Student: This site, on a cytoplasmic protein from Bacillota, mixes oily side chains with acidic ones. How does a nanobody cover the oily surface while accommodating the negative charges around it?

The target sequence is: MLAKFKDLREQKKAYKECVKRSKALPNDYREVYNIASRYMLNFSTNDSSVINLFPEMLDMFEMGAAEGRDVLEIVGNDVMAFCDGLLEDVSAQTWTGKMRAKMNESIHKKLGR

The starting nanobody is: QVQLVESGGGLVQAGGSLRLSCAASGRGIRRIVYGWFRQAPGKEREFVAAIRLGANFTYYADSVKGRFTISRDNAKNTVYLQMNSLKPEDTAVYYCAAGVYGLGALVRGESVYWGQGTQVTVSS

This is the structural model for those sequences.
Amino acid sequence: MLAKFKDLREQKKAYKECVKRSKALPNDYREVYNIASRYMLNFSTNDSSVINLFPEMLDMFEMGAAEGRDVLEIVGNDVMAFCDGLLEDVSAQTWTGKMRAKMNESIHKKLGR
Amino acid sequence: QVQLVESGGGLVQAGGSLRLSCAASGRGIRRIVYGWFRQAPGKEREFVAAIRLGANFTYYADSVKGRFTISRDNAKNTVYLQMNSLKPEDTAVYYCAAGVYGLGALVRGESVYWGQGTQVTVSS
Repeated sequence: MLAKFKDLREQKKAYKECVKRSKALPNDYREVYNIASRYMLNFSTNDSSVINLFPEMLDMFEMGAAEGRDVLEIVGNDVMAFCDGLLEDVSAQTWTGKMRAKMNESIHKKLGR
Repeated sequence: QVQLVESGGGLVQAGGSLRLSCAASGRGIRRIVYGWFRQAPGKEREFVAAIRLGANFTYYADSVKGRFTISRDNAKNTVYLQMNSLKPEDTAVYYCAAGVYGLGALVRGESVYWGQGTQVTVSS
């Protein structure tokens, strides 16, 4: 599990660092990163679990770019499916994951099982 | 705490193949980055290969590209290293690694859980 940032100042600093790294990417990689990160932010909560995935994506993009790989070789033709794969690792911390857990807990409580 | 158990090491002739396995278990075991390192006698532990689960991104040291393949088995929580066209220079203790942080940190050998290692010996 990725390390969490403890407060909003640390979260903002980490996000700004990711923006700086993304601007150093080749154009195609940067465009994909911007779209992917915006999509992933839709799932964020008060904690930094989703934002902690951004350095992961940048690691892959920077390594792929350094090897001359096409960005679509890394993310595939369905970029949102790629993002969903990353989000699955932190699903318990997203608002959708928390909602799903709460709804399942409520069902089990009502059924007594 | 993640526990990593390597297997599949042994003695093999140059040009041969081996498949290493790394079984991950323990509390909080859903690590998303795994890799292999190796350490030859008298040398520092060096990076071999990494995989980022979820995205299925793989990354290799130049010395093993085209010969080694890292992969995973989702059902068994196991990471593999397929080693083909082995050379005497590949002789080393191979260590499985699980990242506490991200792929970049793992590749640098930083903040990782280590397995106990498995010996691979390639004879000429």

Tutor: None of these binders has been made or tested, so structures and outcomes alike are computed. Numbering is sequential along each chain, not by an antibody scheme.

In the binder's CDR2 loop, Ala55 and Phe57 cover the oily patch around target Met60, while Arg52 forms salt bridges with target Glu56 and Asp89. Framework Lys65 pairs with target Glu67, and the CDR3 backbone hydrogen-bonds to target Glu56 and Asp59.

Student: The first step changes the binder's phenylalanine 57 to tyrosine. Its ring lies against target Met60, Met63 and Ile74. Does the variant bind more tightly than the starting design?

Tutor: No, it is predicted to bind far less tightly, and no reliable placement emerges. The added hydroxyl may be costly to bury among oily side chains. The start remains the working design.

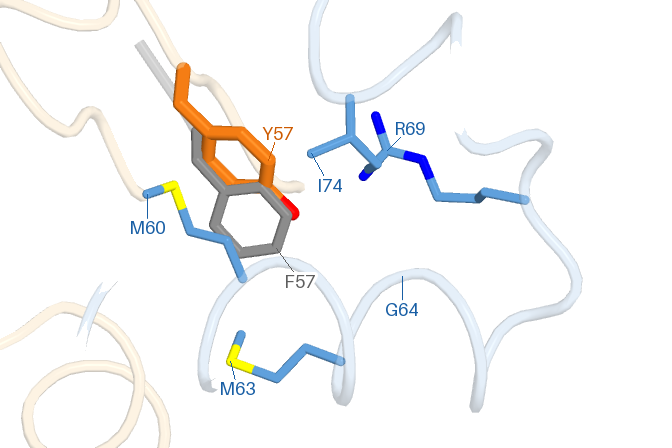
Phenylalanine 57 to tyrosine, with the old side chain gray, the new one orange, and target residues including Met60, Met63 and Ile74 blue. These views use one predicted model apiece and draw its polar contacts as dashes; the discussion ignores those that don't recur across predictions.

Student: Binder Gly54 only grazes target Gly85. Will the target be bound less tightly after changing glycine 54 to serine?

Tutor: No, more tightly, by prediction. Serine hydrogen-bonds to target Asp89, probably giving that acid a useful partner in little space. Ser54 joins the working design.

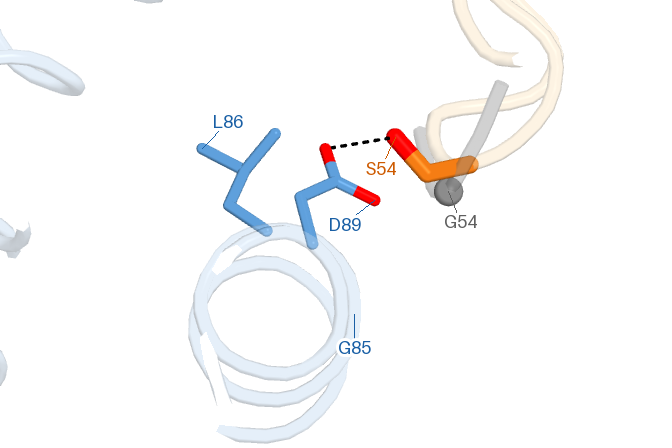
Glycine 54 to serine, beside target Gly85, Leu86 and Asp89.

Student: The backbone of binder Gly104 hydrogen-bonds to target Asp59. Does glycine 104 to glutamate leave affinity intact?

Tutor: No, predicted affinity drops, so glycine stays. The glutamate sits near the negative Asp59, and binder Val107 loses contact with target Met63. Either could contribute in this version of the binder.

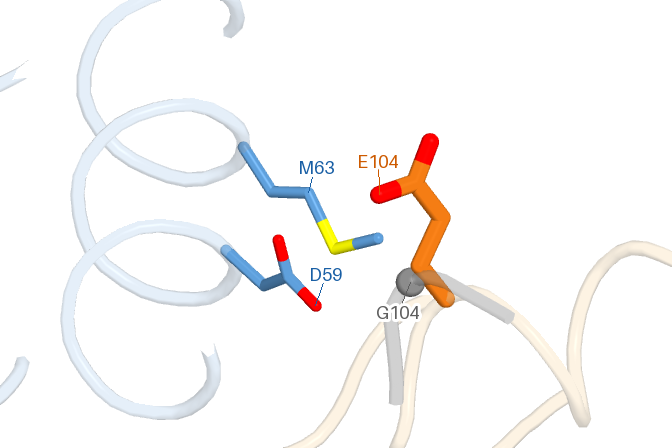
Glycine 104 to glutamate, beside target Asp59 and Met63.

Student: Binder Leu103 rests on target Met63. With leucine 103 to arginine, how would the binder fare against the working design?

Tutor: Likely far worse, with no dependable bound arrangement. A charged group is presumably a poor substitute for hydrocarbon against methionine. The change is dropped.

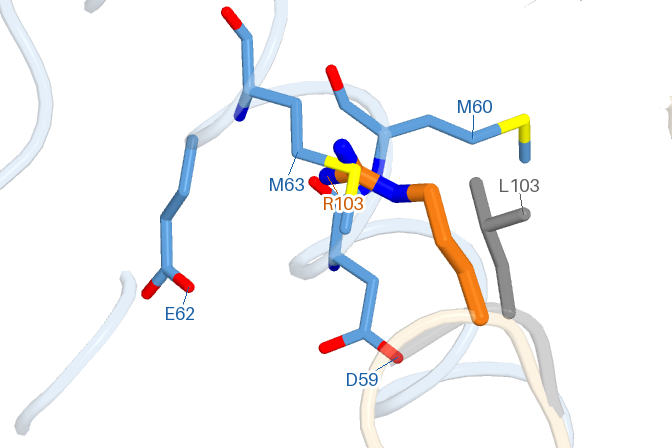
Leucine 103 to arginine, laid onto the earlier pose near target Asp59, Met60 and Met63.

Student: Next come serine 54 to threonine, tyrosine 59 to leucine and tyrosine 101 to tryptophan. The serine bonds to target Asp89, Tyr59 lies on target Met63 and Glu67, and Tyr101 skims target Glu56. Does this variant bind more tightly?

Tutor: No, far less tightly in the prediction, and it is set aside. Without a trustworthy pose, the contacts cannot say which change is responsible.

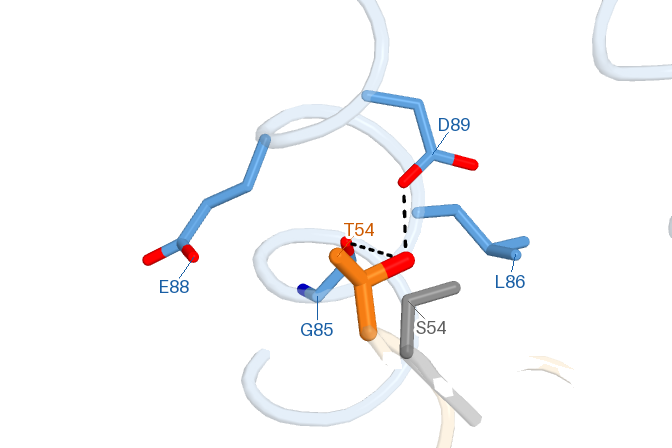
Serine 54 to threonine, near target Gly85, Glu88 and Asp89.

Student: Back to binder Phe57, on target Met60, Met63 and Ile74. Will binding be weaker after phenylalanine 57 to methionine?

Tutor: Yes, it is expected to be far weaker, and the binder has no clear placement. Methionine is oily too, so taken with tyrosine, this suggests a need for a rigid, wholly nonpolar ring. Phe57 stays.

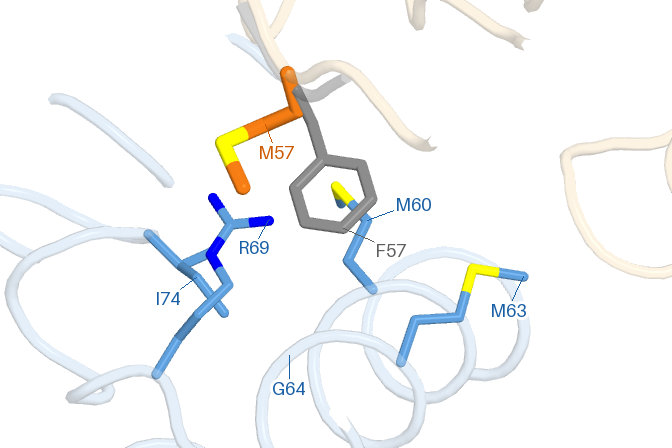
Phenylalanine 57 to methionine, overlaid on the earlier pose near target Met60, Met63 and Ile74.

Student: Binder Tyr101 and Gly102 hardly reach target Glu56, while Leu103 contacts target Met63. Does affinity survive tyrosine 101 to lysine, glycine 102 to leucine and leucine 103 to lysine?

Tutor: No, computed affinity falls sharply, no convincing complex forms, and none is kept. Charge at 103 echoes the arginine result, although the other changes may share the blame.

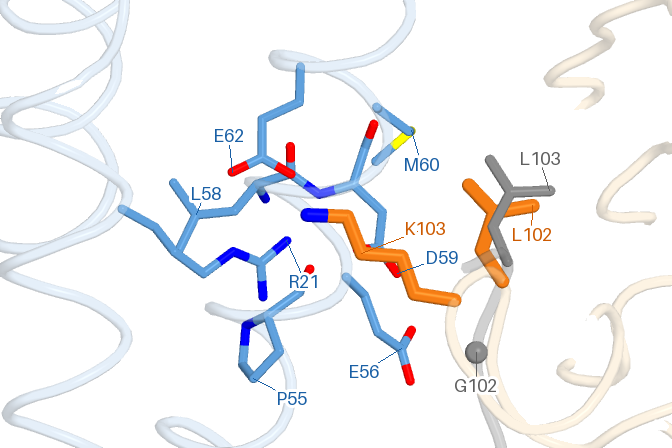
Leucine 103 to lysine and glycine 102 to leucine, laid onto the earlier pose near target Glu56, Asp59 and Met60.

Student: Binder Ile32 leans on target Asp89, Phe57 covers the oily patch, and Gly104 bonds to target Asp59. How would isoleucine 32 to valine, phenylalanine 57 to valine and glycine 104 to arginine fare together?

Tutor: Likely far worse, so the working design stands. The pose is uncertain. Losing the ring is a plausible cause, but this step does not isolate it.

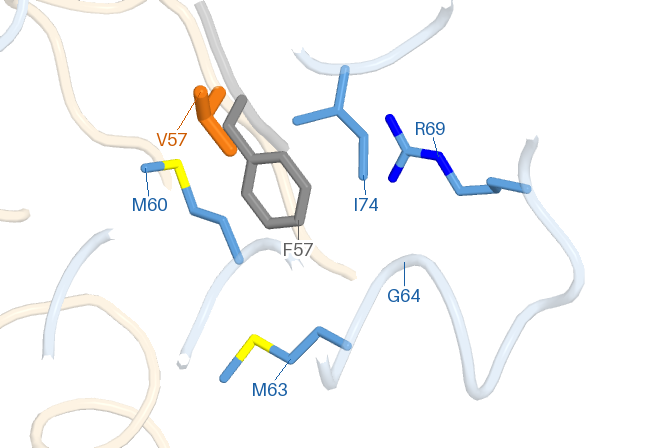
Phenylalanine 57 to valine, overlaid on the earlier pose near target Met60, Met63 and Ile74.

Student: What about isoleucine 32 to phenylalanine alone, at that contact with target Asp89? Does it bind more tightly?

Tutor: No, modelled binding is far weaker, so isoleucine remains. The ring may be too bulky, though there is no reliable pose to confirm it.

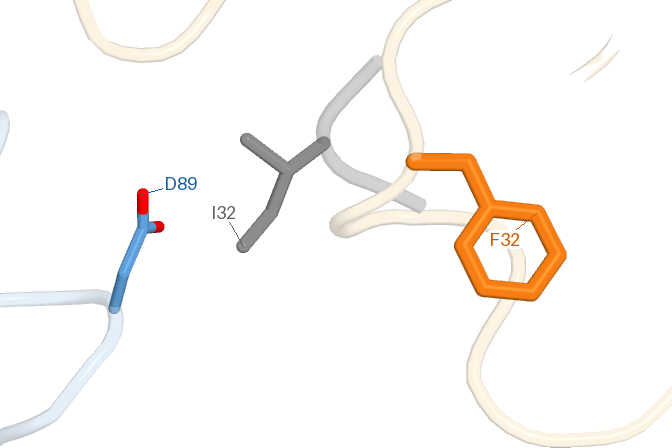
Isoleucine 32 to phenylalanine, beside target Asp89.

Student: Will the target be held less tightly after leucine 103 to isoleucine, where the binder meets target Met63?

Tutor: No, the prediction is tighter binding, and Ile103 is carried forward. It touches the same methionine, so the contacts do not explain the gain. Branching nearer the backbone might steady the loop.

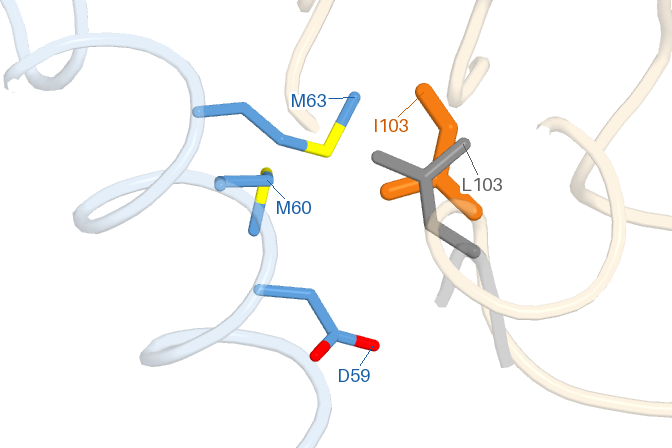
Leucine 103 to isoleucine, near target Asp59, Met60 and Met63.

Student: Binder Ala55 sits against target Met60 and Phe82. Does alanine 55 to valine leave affinity unchanged?

Tutor: No, predicted affinity actually increases. Valine keeps those contacts and also reaches target Gly85 and Leu86, probably filling spare room in the nonpolar patch. Val55 is adopted.

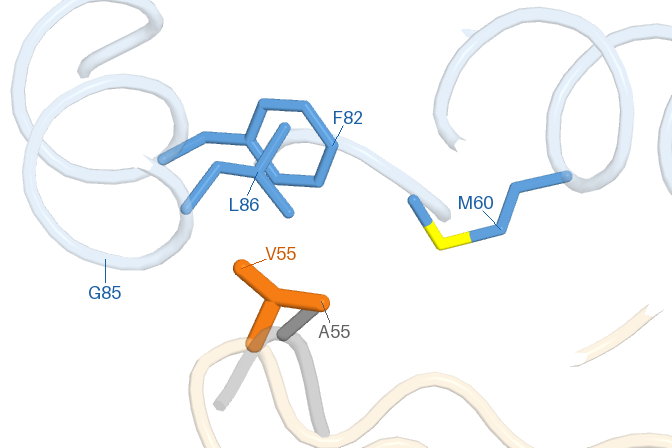
Alanine 55 to valine, among target Met60, Phe82, Gly85 and Leu86.

Student: Binder Arg30 lies against target Glu88 and Asp89, hydrogen-bonds to their backbone and forms a salt bridge with Asp89. Binder Tyr101 brushes target Glu56, and Gly104 now just skims target Asp59 and Met63. How would arginine 30 to serine, tyrosine 101 to arginine and glycine 104 to glutamate fare?

Tutor: Likely better, and all three enter the working design. Neither Ser30 nor Arg101 has a lasting target contact. Glu104 presses against target Asp59 and Met63, still with acid near acid, and binder Val107 loses Met63.

Student: Why does that differ from the glutamate alone?

Tutor: The contacts do not settle it. Ile103 and Val55 are now present, and Arg101 might offset the added charge, but no single change can take the credit.

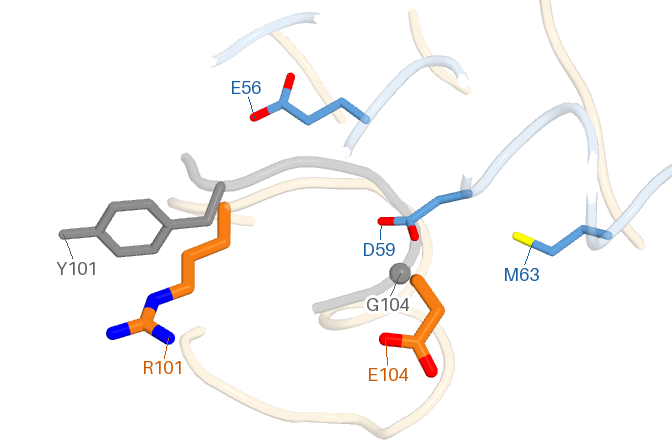
Glycine 104 to glutamate and tyrosine 101 to arginine, near target Glu56, Asp59 and Met63.

Student: Binder Tyr59 rests on target Met63 and Glu67. Does tyrosine 59 to arginine give tighter binding?

Tutor: No, predicted binding is far weaker, and tyrosine stays. Arginine keeps Met63 but loses Glu67 despite their opposite charges. Binder Thr58 loses its backbone hydrogen bond to target Arg69, and Glu104's charge is no longer close to target Asp59. The ring may help seat this part of the interface.

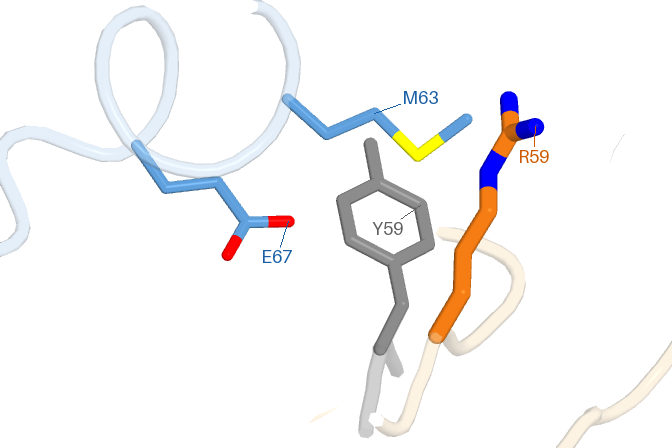
Tyrosine 59 to arginine, beside target Met63 and Glu67.

Student: Binder Ile32 still touches target Asp89. Will binding weaken after isoleucine 32 to tyrosine?

Tutor: Yes, it is computed to weaken, so the change is dropped. Tyrosine makes no stable contact, while binder Arg31 comes against Asp89. Both rings tried here seem to fit less well than isoleucine.

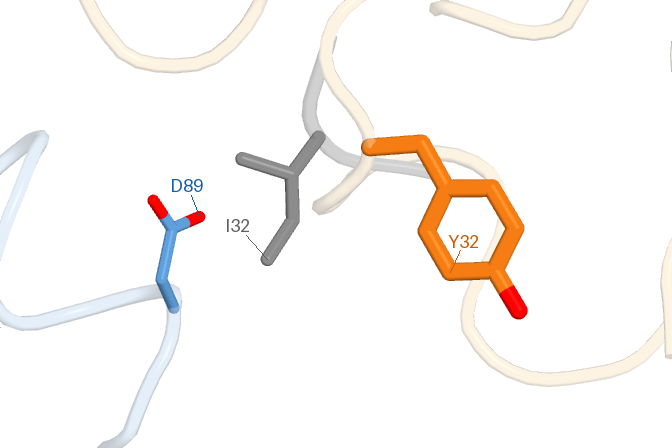
Isoleucine 32 to tyrosine, beside target Asp89.

Student: Binder Val55 contacts target Met60, Phe82, Gly85 and Leu86, Gly102 grazes target Glu56, and Ile103 meets target Met63. Is affinity intact after valine 55 to glycine, glycine 102 to threonine and isoleucine 103 to lysine?

Tutor: No, expected affinity drops steeply, with no credible pose, and none is retained. Stripping away nonpolar packing could explain it, but the effects cannot be separated.

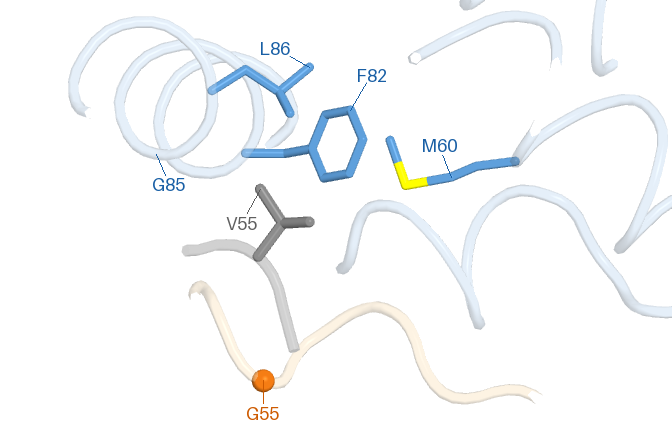
Valine 55 to glycine, laid onto the earlier pose near target Met60, Phe82, Gly85 and Leu86.

Student: Binder Ser54 nestles against target Gly85, hydrogen-bonding to its backbone and to target Asp89. How would serine 54 to leucine fare?

Tutor: Likely far worse, so serine stays. Leucine touches Gly85 but makes neither hydrogen bond, and binder Arg52 loses its salt bridge to Asp89 and its contact with target Leu86. The small hydroxyl side chain probably supports a wider polar network.

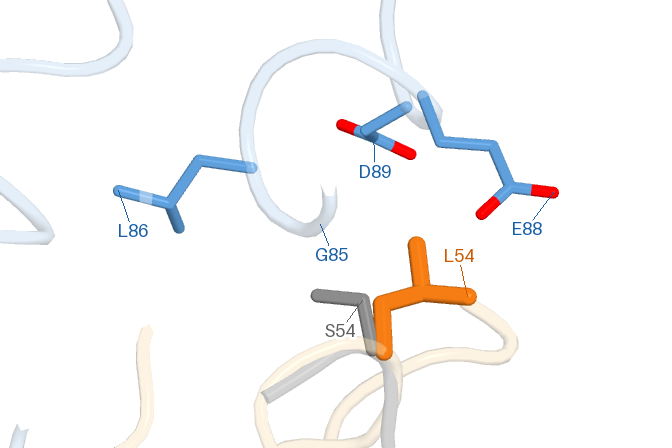
Serine 54 to leucine, near target Gly85, Leu86 and Asp89.

Student: Which design comes out best overall?

Tutor: The one carrying Ser30, Ser54, Val55, Arg101, Ile103 and Glu104. It is predicted to bind far better than the start, with a confidently modelled interface.

Its sequence is: QVQLVESGGGLVQAGGSLRLSCAASGRGISRIVYGWFRQAPGKEREFVAAIRLSVNFTYYADSVKGRFTISRDNAKNTVYLQMNSLKPEDTAVYYCAAGVRGIEALVRGESVYWGQGTQVTVSS

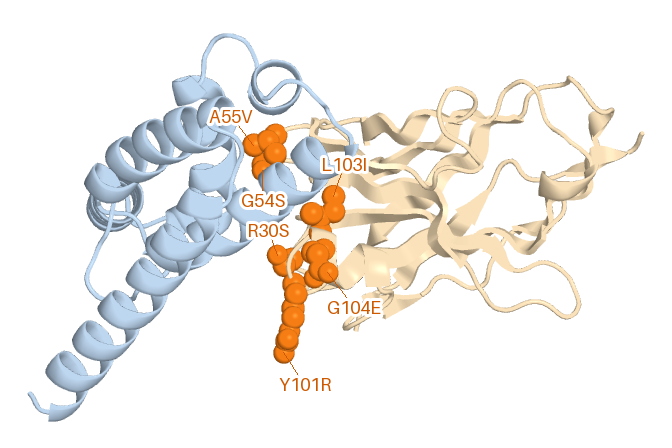
The final complex, with the target pale blue, the binder pale orange and side chains that differ from the start as orange spheres.

Student: So what does this target want from a binder?

Tutor: The predictions favor closely fitted nonpolar side chains over its oily patch: valine at 55 against target Met60, Phe82 and Leu86, phenylalanine at 57 against target Met60, Met63 and Ile74, and isoleucine at 103 and the Tyr59 ring against target Met63.

Around that patch, they favor serine at 54, bonding to target Gly85 and Asp89, and isoleucine at 32. The best design also keeps the salt bridges of binder Arg52 and Lys65 and the backbone bond of Thr58, though no step varies those. Glutamate at 104 is supported only alongside other changes.

They argue against aromatic rings at 32, leucine at 54, tyrosine or methionine at 57, and arginine at 59 or 103. Acidic as this site is, positive charge appears to be a poor trade for a side chain that already fits its oily surface.